The target was a bacterial rubrerythrin rubredoxin-like domain-containing protein.

Target sequence: MMYKCSRCGYVHWMSELPENCPYCHAGQEAMLSLGEEECRKIEHSLPENETLVNVLAKLNEISYELENIFEEDHSVIFDTLFKNTVEMTQMIKAELENKFKAGCWG

Starting binder sequence: SSEEARALELNFRKSRLAVKLKILEAMDDPSEESREDLRRSLRGHKKVLRASIRAINRLIRELEESGSDPEVVEELKELRQQIEEFIEQL

Folding the sequences together gives this model.
């Protein structure tokens, strides 16, 4: 039995519900049971979601590394690299929002 | 059963994914409000994961008593260890 938080889309895969959604803190009443097709869709999406979040974490590390040179005089390539890294981060965040809206996050 | 073990595995993967994302969100906004939100979420996920460990222990006991599915029992023991290690990092 799978439940989904109606506020934030967090999915809970156990029948014992927590007192609150651990992601957004909504009360237990926000946890709605899912039908079989919804469960299959969320389960199918998990590898993609894991990959997106892992790539997002790596991009965050790259951004922090690039910021180290900004205190110094530096060539424009570093500004370009940072801008592109931020753009990729925004692409992933937008895709995660789309997955929330489509019921593919969880 | 095998289906229950898979549900427990998926629950762990979902909880782990949500924790990773919440941490990244907190890094993007290092405010006190954001840090409090992260701390509350970590406590919530620890509670969920401890409940998962209890469910795993019950399932292992049931399968061992019936002599059923020794491969599933080993998978559950491995999953329990992964969850315990993850909780320690939180």
């Amino acid at each position: 039995m799978m439940y989904k938080c109606s506020r934030c889309g967090y999915v809970h895969w156990m029948s014992e519900l927590p007192e609150n959604c651990p992601y957004c803190h909504a009360g237990q009443e926000a946890m709605l049971s899912l039908g079989e097709e919804e469960c299959r869709k969320i389960e199918h999406s998990l590898p993609e979601n894991e990959t997106l979040v892992n790539v997002l974490a790596k991009l965050n590390e790259i951004s922090y590394e690039l910021e180290n040179i900004f205190e110094e005089d530096h060539s424009v390539i570093f500004d370009t690299l940072f801008k592109n890294t931020v753009e990729m981060t925004q692409m992933i965040k937008a895709e995660l929002e789309n997955k929330f809206k489509a019921g593919c996050w969880g | 059963s095998s289906e229950e073990a898979r549900a427990l595995e998926l629950n762990f993967r979902k909880s782990r994914l949500a924790v990773k994302l919440k941490i990244l969100e907190a890094m993007d906004d290092p405010s006190e409000e954001s840090r409090e939100d992260l701390r509350r979420s970590l406590r919530g996920h620890k509670k969920v994961l401890r409940a998962s460990i209890r469910a795993i222990n019950r399932l292992i006991r049931e399968l061992e008593e019936s002599g059923s599915d020794p491969e599933v029992v080993e998978e559950l023991k491995e999953l329990r260890q992964q969850i315990e290690e993850f909780i320690e990092q939180l």

All structures and outcomes described here were predicted by computation, and none was measured in an experiment.

The first variant changed E to K at position 25, in the binder's first helix, where the glutamate had hydrogen-bonded to target Y23. Predicted binding was about the same, so the starting design remained the parent, the design on which the next change was made. Lysine also bonded to Y23, suggesting that this contact did not depend on the sign of the charge.

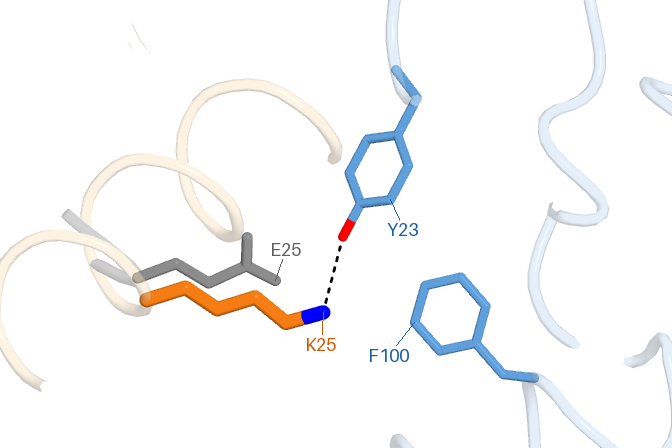
E to K at position 25 is shown near target Y23 and F100, with the old side chain gray, the new one orange and target residues blue. Throughout, dashed lines are the polar contacts of just the one model drawn; only those that persist from model to model count as bonds in the text.

Next came L to F at position 8 and K to Y at position 22, both in the first helix. Binder L8 had rested against target M14, while K22 had lain against target Y23 and hydrogen-bonded to its backbone. The pair was predicted to diminish binding and was dropped. F8 only grazed M14, and Y22 touched Y23 without the bond. Binder K14 and A18 also lost contacts. Either change could have loosened the fit.

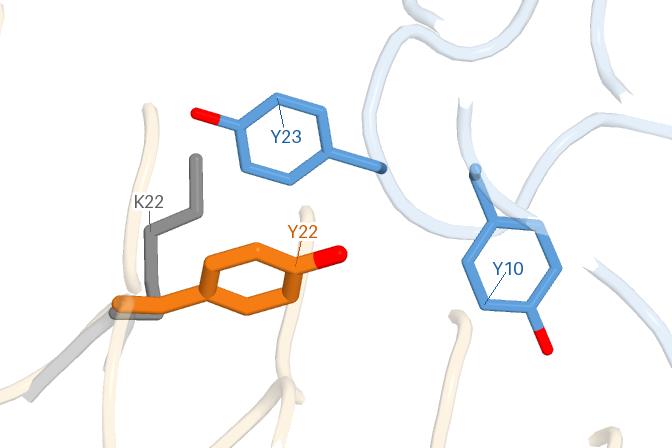
K to Y at position 22 is shown with target Y10 and Y23.

Changing L to M at position 24 replaced a first-helix leucine that sat against target L56 and A57. This had little effect on predicted binding, and the parent stayed. Methionine met the same residues, so one medium-sized hydrophobic side chain apparently served as well as the other.

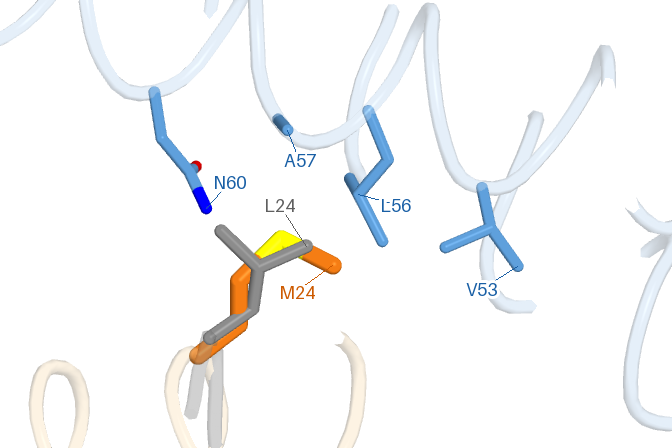
L to M at position 24 is shown with target V53, L56, A57 and N60.

Another variant combined K to L at position 22 with D to L at position 37. K22 had bonded to the backbone of target Y23, and D37, in the second helix, to target H25. Binding was predicted to hold level, and neither change was kept. L22 still lay against Y23, while L37 scarcely reached it. Both hydrogen bonds were gone, which suggested that neither was essential.

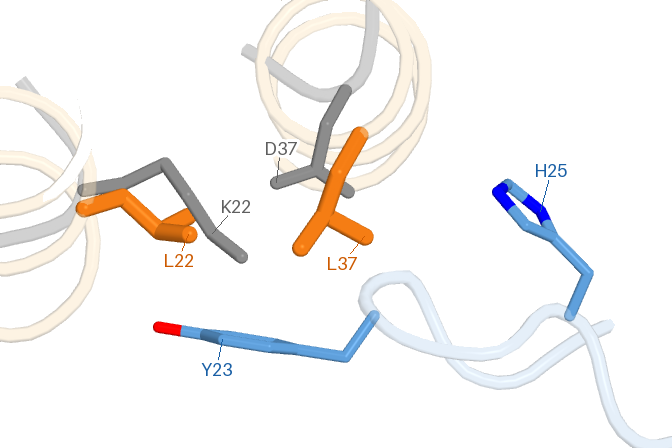
K to L at position 22 and D to L at position 37 are shown with target Y23 and H25.

In the second helix, H to F at position 45 replaced a histidine lying against target Y10 and P22. This change was predicted to boost binding, and the variant became the parent. Phenylalanine kept both contacts and added target Y23, while several contacts shifted elsewhere. A nonpolar ring probably suited this patch of tyrosine and proline rings better than histidine, whose nitrogens are costly to bury without hydrogen-bond partners.

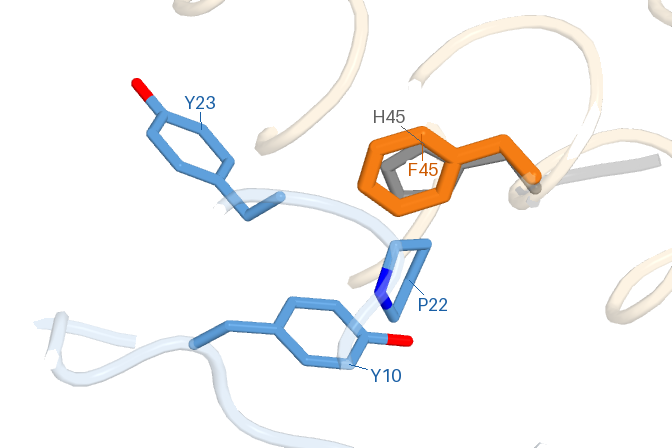
H to F at position 45 is shown with target Y10, P22 and Y23.

One helical turn away, S to Q at position 41 replaced a serine that hydrogen-bonded to the backbone of target P22 and Y23. Predicted binding diminished, so serine stayed. Glutamine touched Y23 and kept that bond, but lost the one to P22. Its longer side chain may have fitted poorly so close to the target's loop.

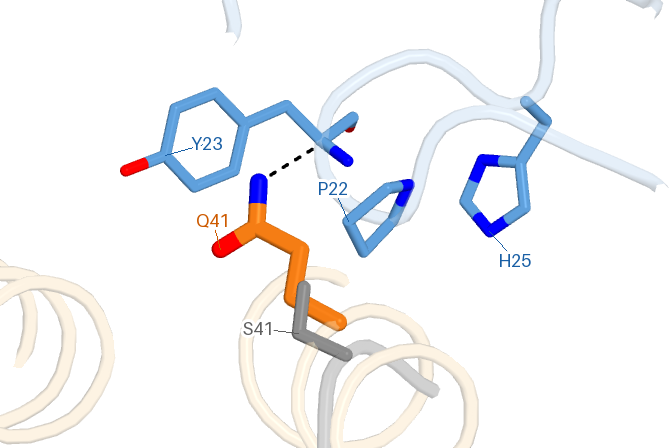
S to Q at position 41 is shown with target P22, Y23 and H25.

A to L at position 18, in the first helix, was paired with F to Y at position 45. Both old residues had touched target Y10 and Y23, and F45 also met target P22. Together the changes were predicted to diminish binding greatly, and both were discarded. L18 kept alanine's contacts and reached target W105, but Y45 had no lasting hold on the target. The added hydroxyl may have been hard to accommodate, or the enlarged residues may have crowded each other.

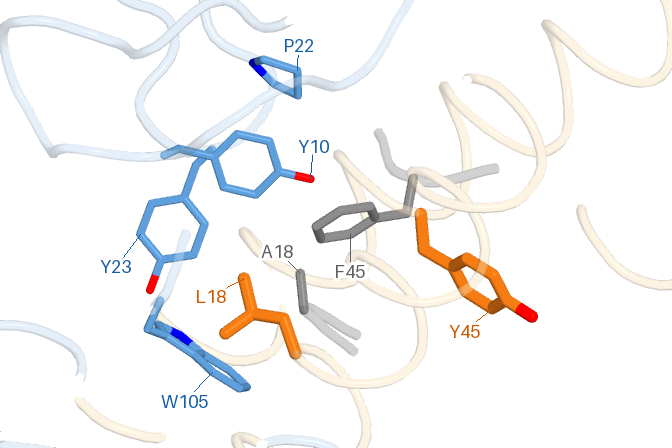
A to L at position 18 and F to Y at position 45 are shown with target Y10, P22, Y23 and W105.

Farther along the second helix, S to F at position 52 replaced a serine that only brushed target M14. Predicted binding diminished sharply, and the parent was retained. Phenylalanine found no stable partner, while binder N11, K14 and A18 lost contacts with target M14, M2 and Y10, respectively. The bulky ring may have disturbed how the first helix sat on the target.

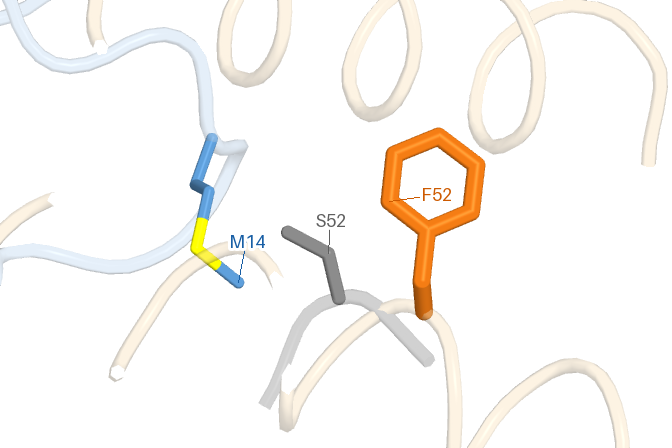
S to F at position 52 is shown with target M14.

The next variant changed K to L at position 14 and A to Y at position 18, a turn apart in the first helix. K14 had touched target M2, V11, W13 and G106, and A18 had touched target Y10 and Y23. The combination was predicted to boost binding and joined F45 in a new parent. L14 settled against target W13, I42 and L46. Y18 hydrogen-bonded to the backbone of target G9 and V11 and nestled among Y10, V11, Y23, F100 and W105. Leucine plausibly suited its hydrophobic neighbors, while tyrosine filled an aromatic pocket that offered partners for its hydroxyl. Neither change was tested alone, so the credit belonged to the pair.

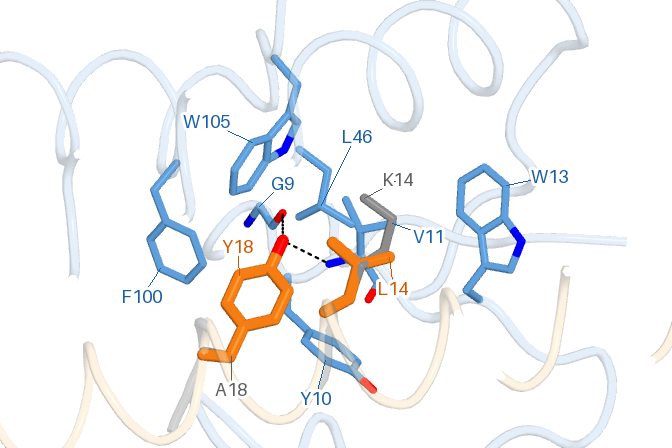
K to L at position 14 and A to Y at position 18 are shown with target G9, Y10, V11, W13, L46, F100 and W105.

L to K at position 17 came with R to E at position 61. In the first helix, L17 had contacted target N49, E50, V53 and W105, whereas R61, in the second, had no regular partner on the target. Predicted binding hardly moved, and the parent stood. K17 kept leucine's contacts, added target L46 and bonded to the backbone of target G106, while E61 stayed unengaged. Lysine's long hydrocarbon stem probably stood in for leucine, and the loss of binder Y18's bond to target G9 may have offset any gain.

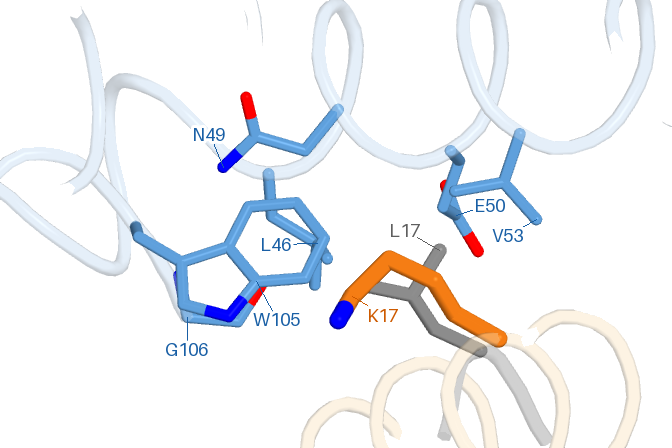
L to K at position 17 is shown with target L46, N49, E50, V53, W105 and G106.

R to M at position 16 and K to P at position 20 both altered the first helix. R16 had formed a salt bridge with target E50, and K20 had touched target V53 and hydrogen-bonded to N54. The variant was predicted to diminish binding and was set aside. Both polar interactions vanished, leaving P20 against V53 and M16 just skimming it. Despite new contacts elsewhere, those losses or proline's tendency to distort a helix could have been responsible.

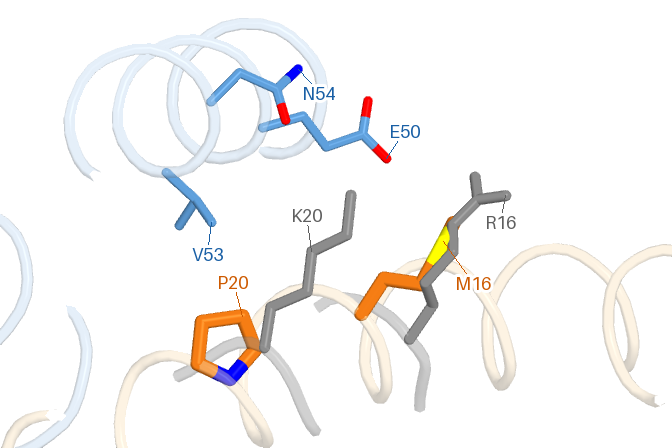
R to M at position 16 and K to P at position 20 are shown with target E50, V53 and N54.

In the same helix, R to K at position 13 accompanied L to F at position 17. R13 had leaned on target L46 and formed a salt bridge with E50, while L17 had met target N49, E50, V53 and W105. Binding was predicted to be much the same, and neither change was adopted. K13 touched E50 without the salt bridge, and F17 traded E50 for target L96. Both sites seemed tolerant, although opposing effects could have canceled.

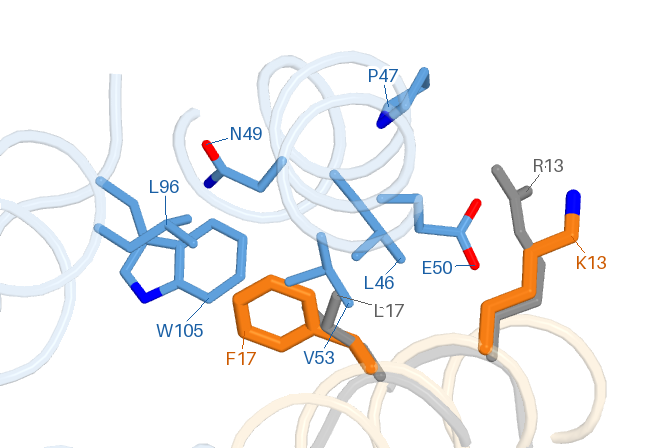
R to K at position 13 and L to F at position 17 are shown with target residues including L46, E50, V53, L96 and W105.

S to F at position 41 replaced the serine bonded to the backbone of target P22 and Y23. This was predicted to diminish binding severely, and serine was retained. Phenylalanine lay against both residues, but its ring could not supply the hydrogen bonds, and binder L14, R16 and Y18 also lost interactions. As with glutamine, the likely lesson was that this loop favored a small polar partner.

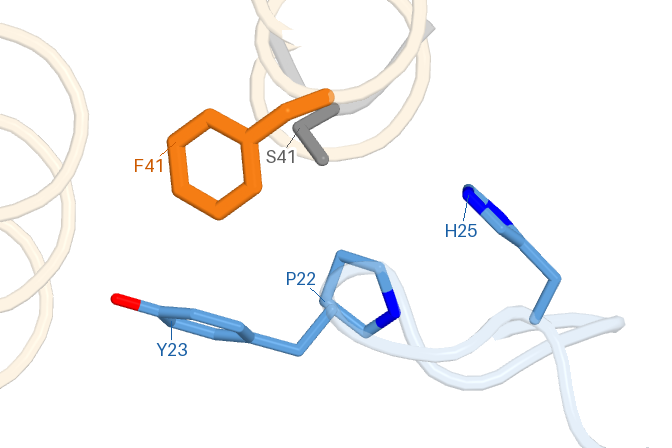
S to F at position 41 is shown with target P22, Y23 and H25.

With L to V at position 24, the side chain facing target L56 and A57 was shortened. Predicted binding was essentially unchanged, so leucine stayed. Valine kept both contacts and also met target N60, suggesting again that this site accepted a range of nonpolar shapes.

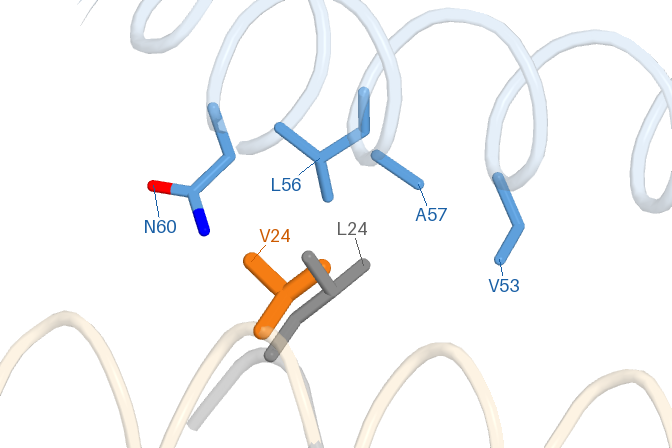
L to V at position 24 is shown with target V53, L56, A57 and N60.

A further variant joined L to N at position 14 with L to F at position 24. L14 had sat among target W13, I42 and L46, and L24 against target L56 and A57. Predicted binding diminished, and the pair was not kept. N14 still touched W13 and bonded to the backbone of target V11, but lost I42 and L46. F24 exchanged A57 for target N60. Reduced hydrophobic contact at position 14 was a plausible cause, though the ring at position 24 could also have contributed.

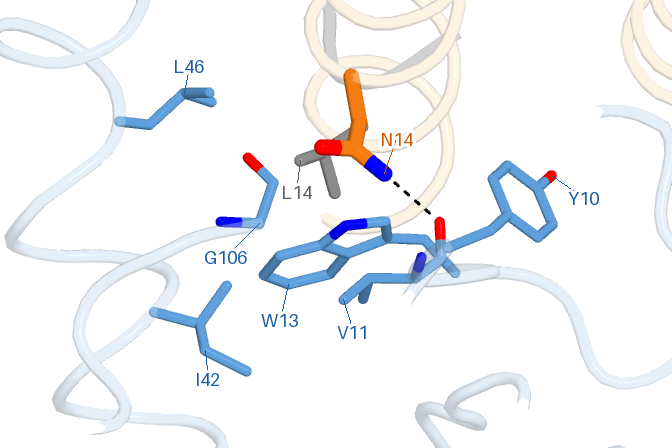
L to N at position 14 is shown with target residues including V11, W13, I42 and L46.

N to Y at position 11 replaced a first-helix asparagine resting on target W13 and M14. The change was predicted to diminish binding and was dropped. Tyrosine kept those contacts and also touched and hydrogen-bonded to target H12, while binder R54 lost its salt bridge to target E16. That loss may have mattered, but the local contacts did not explain the result.

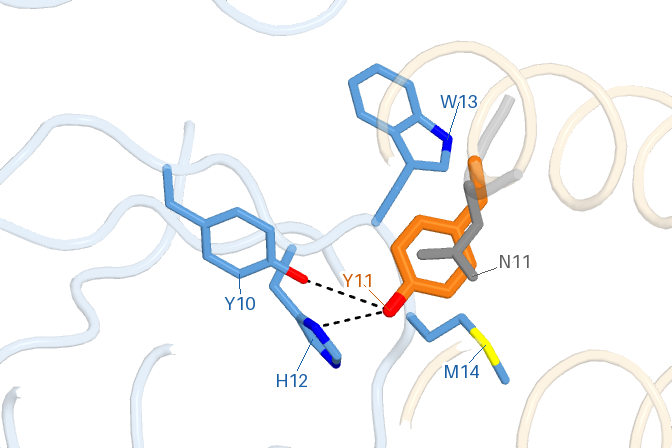
N to Y at position 11 is shown with target Y10, H12, W13 and M14.

R to S at position 40 shortened a second-helix residue that had lain against target H25. Binding was predicted to stay about level, and the parent was kept. Serine hardly reached H25, so the arginine's contact probably contributed little.

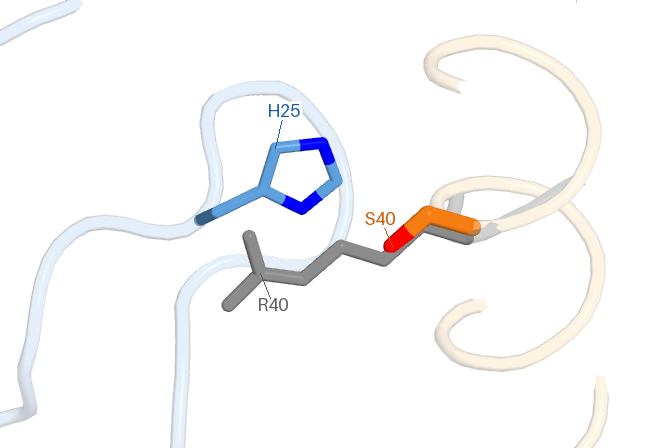
R to S at position 40 is shown with target H25.

The best design overall carried H to F at position 45, K to L at position 14 and A to Y at position 18. Together these changes were predicted to boost binding greatly over the start, and the interface was modeled with confidence.

Final binder sequence: SSEEARALELNFRLSRLYVKLKILEAMDDPSEESREDLRRSLRGFKKVLRASIRAINRLIRELEESGSDPEVVEELKELRQQIEEFIEQL

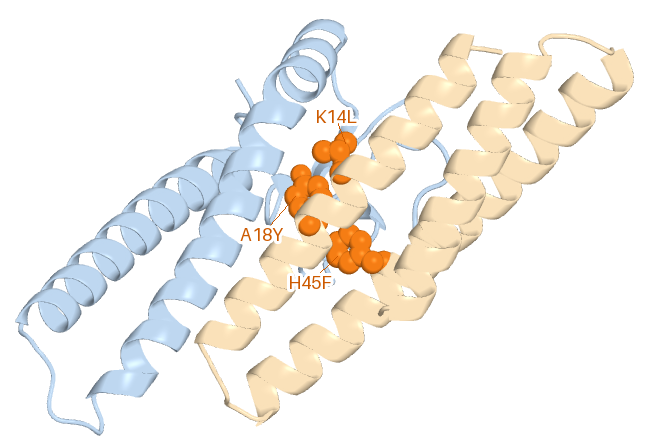
The whole final complex is shown with the target pale blue, the binder pale orange and the side chains that differ from the start as orange spheres.

Against this target, the predictions favored an interface built around binder positions 14, 18, 41 and 45. Phenylalanine at 45 suited target Y10, P22 and Y23. Leucine at 14 and tyrosine at 18 were favored as a pair, the leucine covering target W13, I42 and L46, and the tyrosine reaching among aromatic residues to the backbone of target G9 and V11. At 41, a small serine bonding to the target's loop was preferred over both larger replacements. Binder positions 17, 24, 25, 37 and 40 were more forgiving, each accepting a change with little predicted effect.

The predictions argued against bulky rings at binder positions 11, 41 and 52. Less certainly, because these changes came with others, they also disfavored tyrosine at 45, asparagine at 14, proline within the first helix, and aromatic residues at 8 and 22 together. Extra contacts alone did not ensure a predicted gain: the favored side chains filled the target's hydrophobic and aromatic patches while preserving the close fit to its backbone.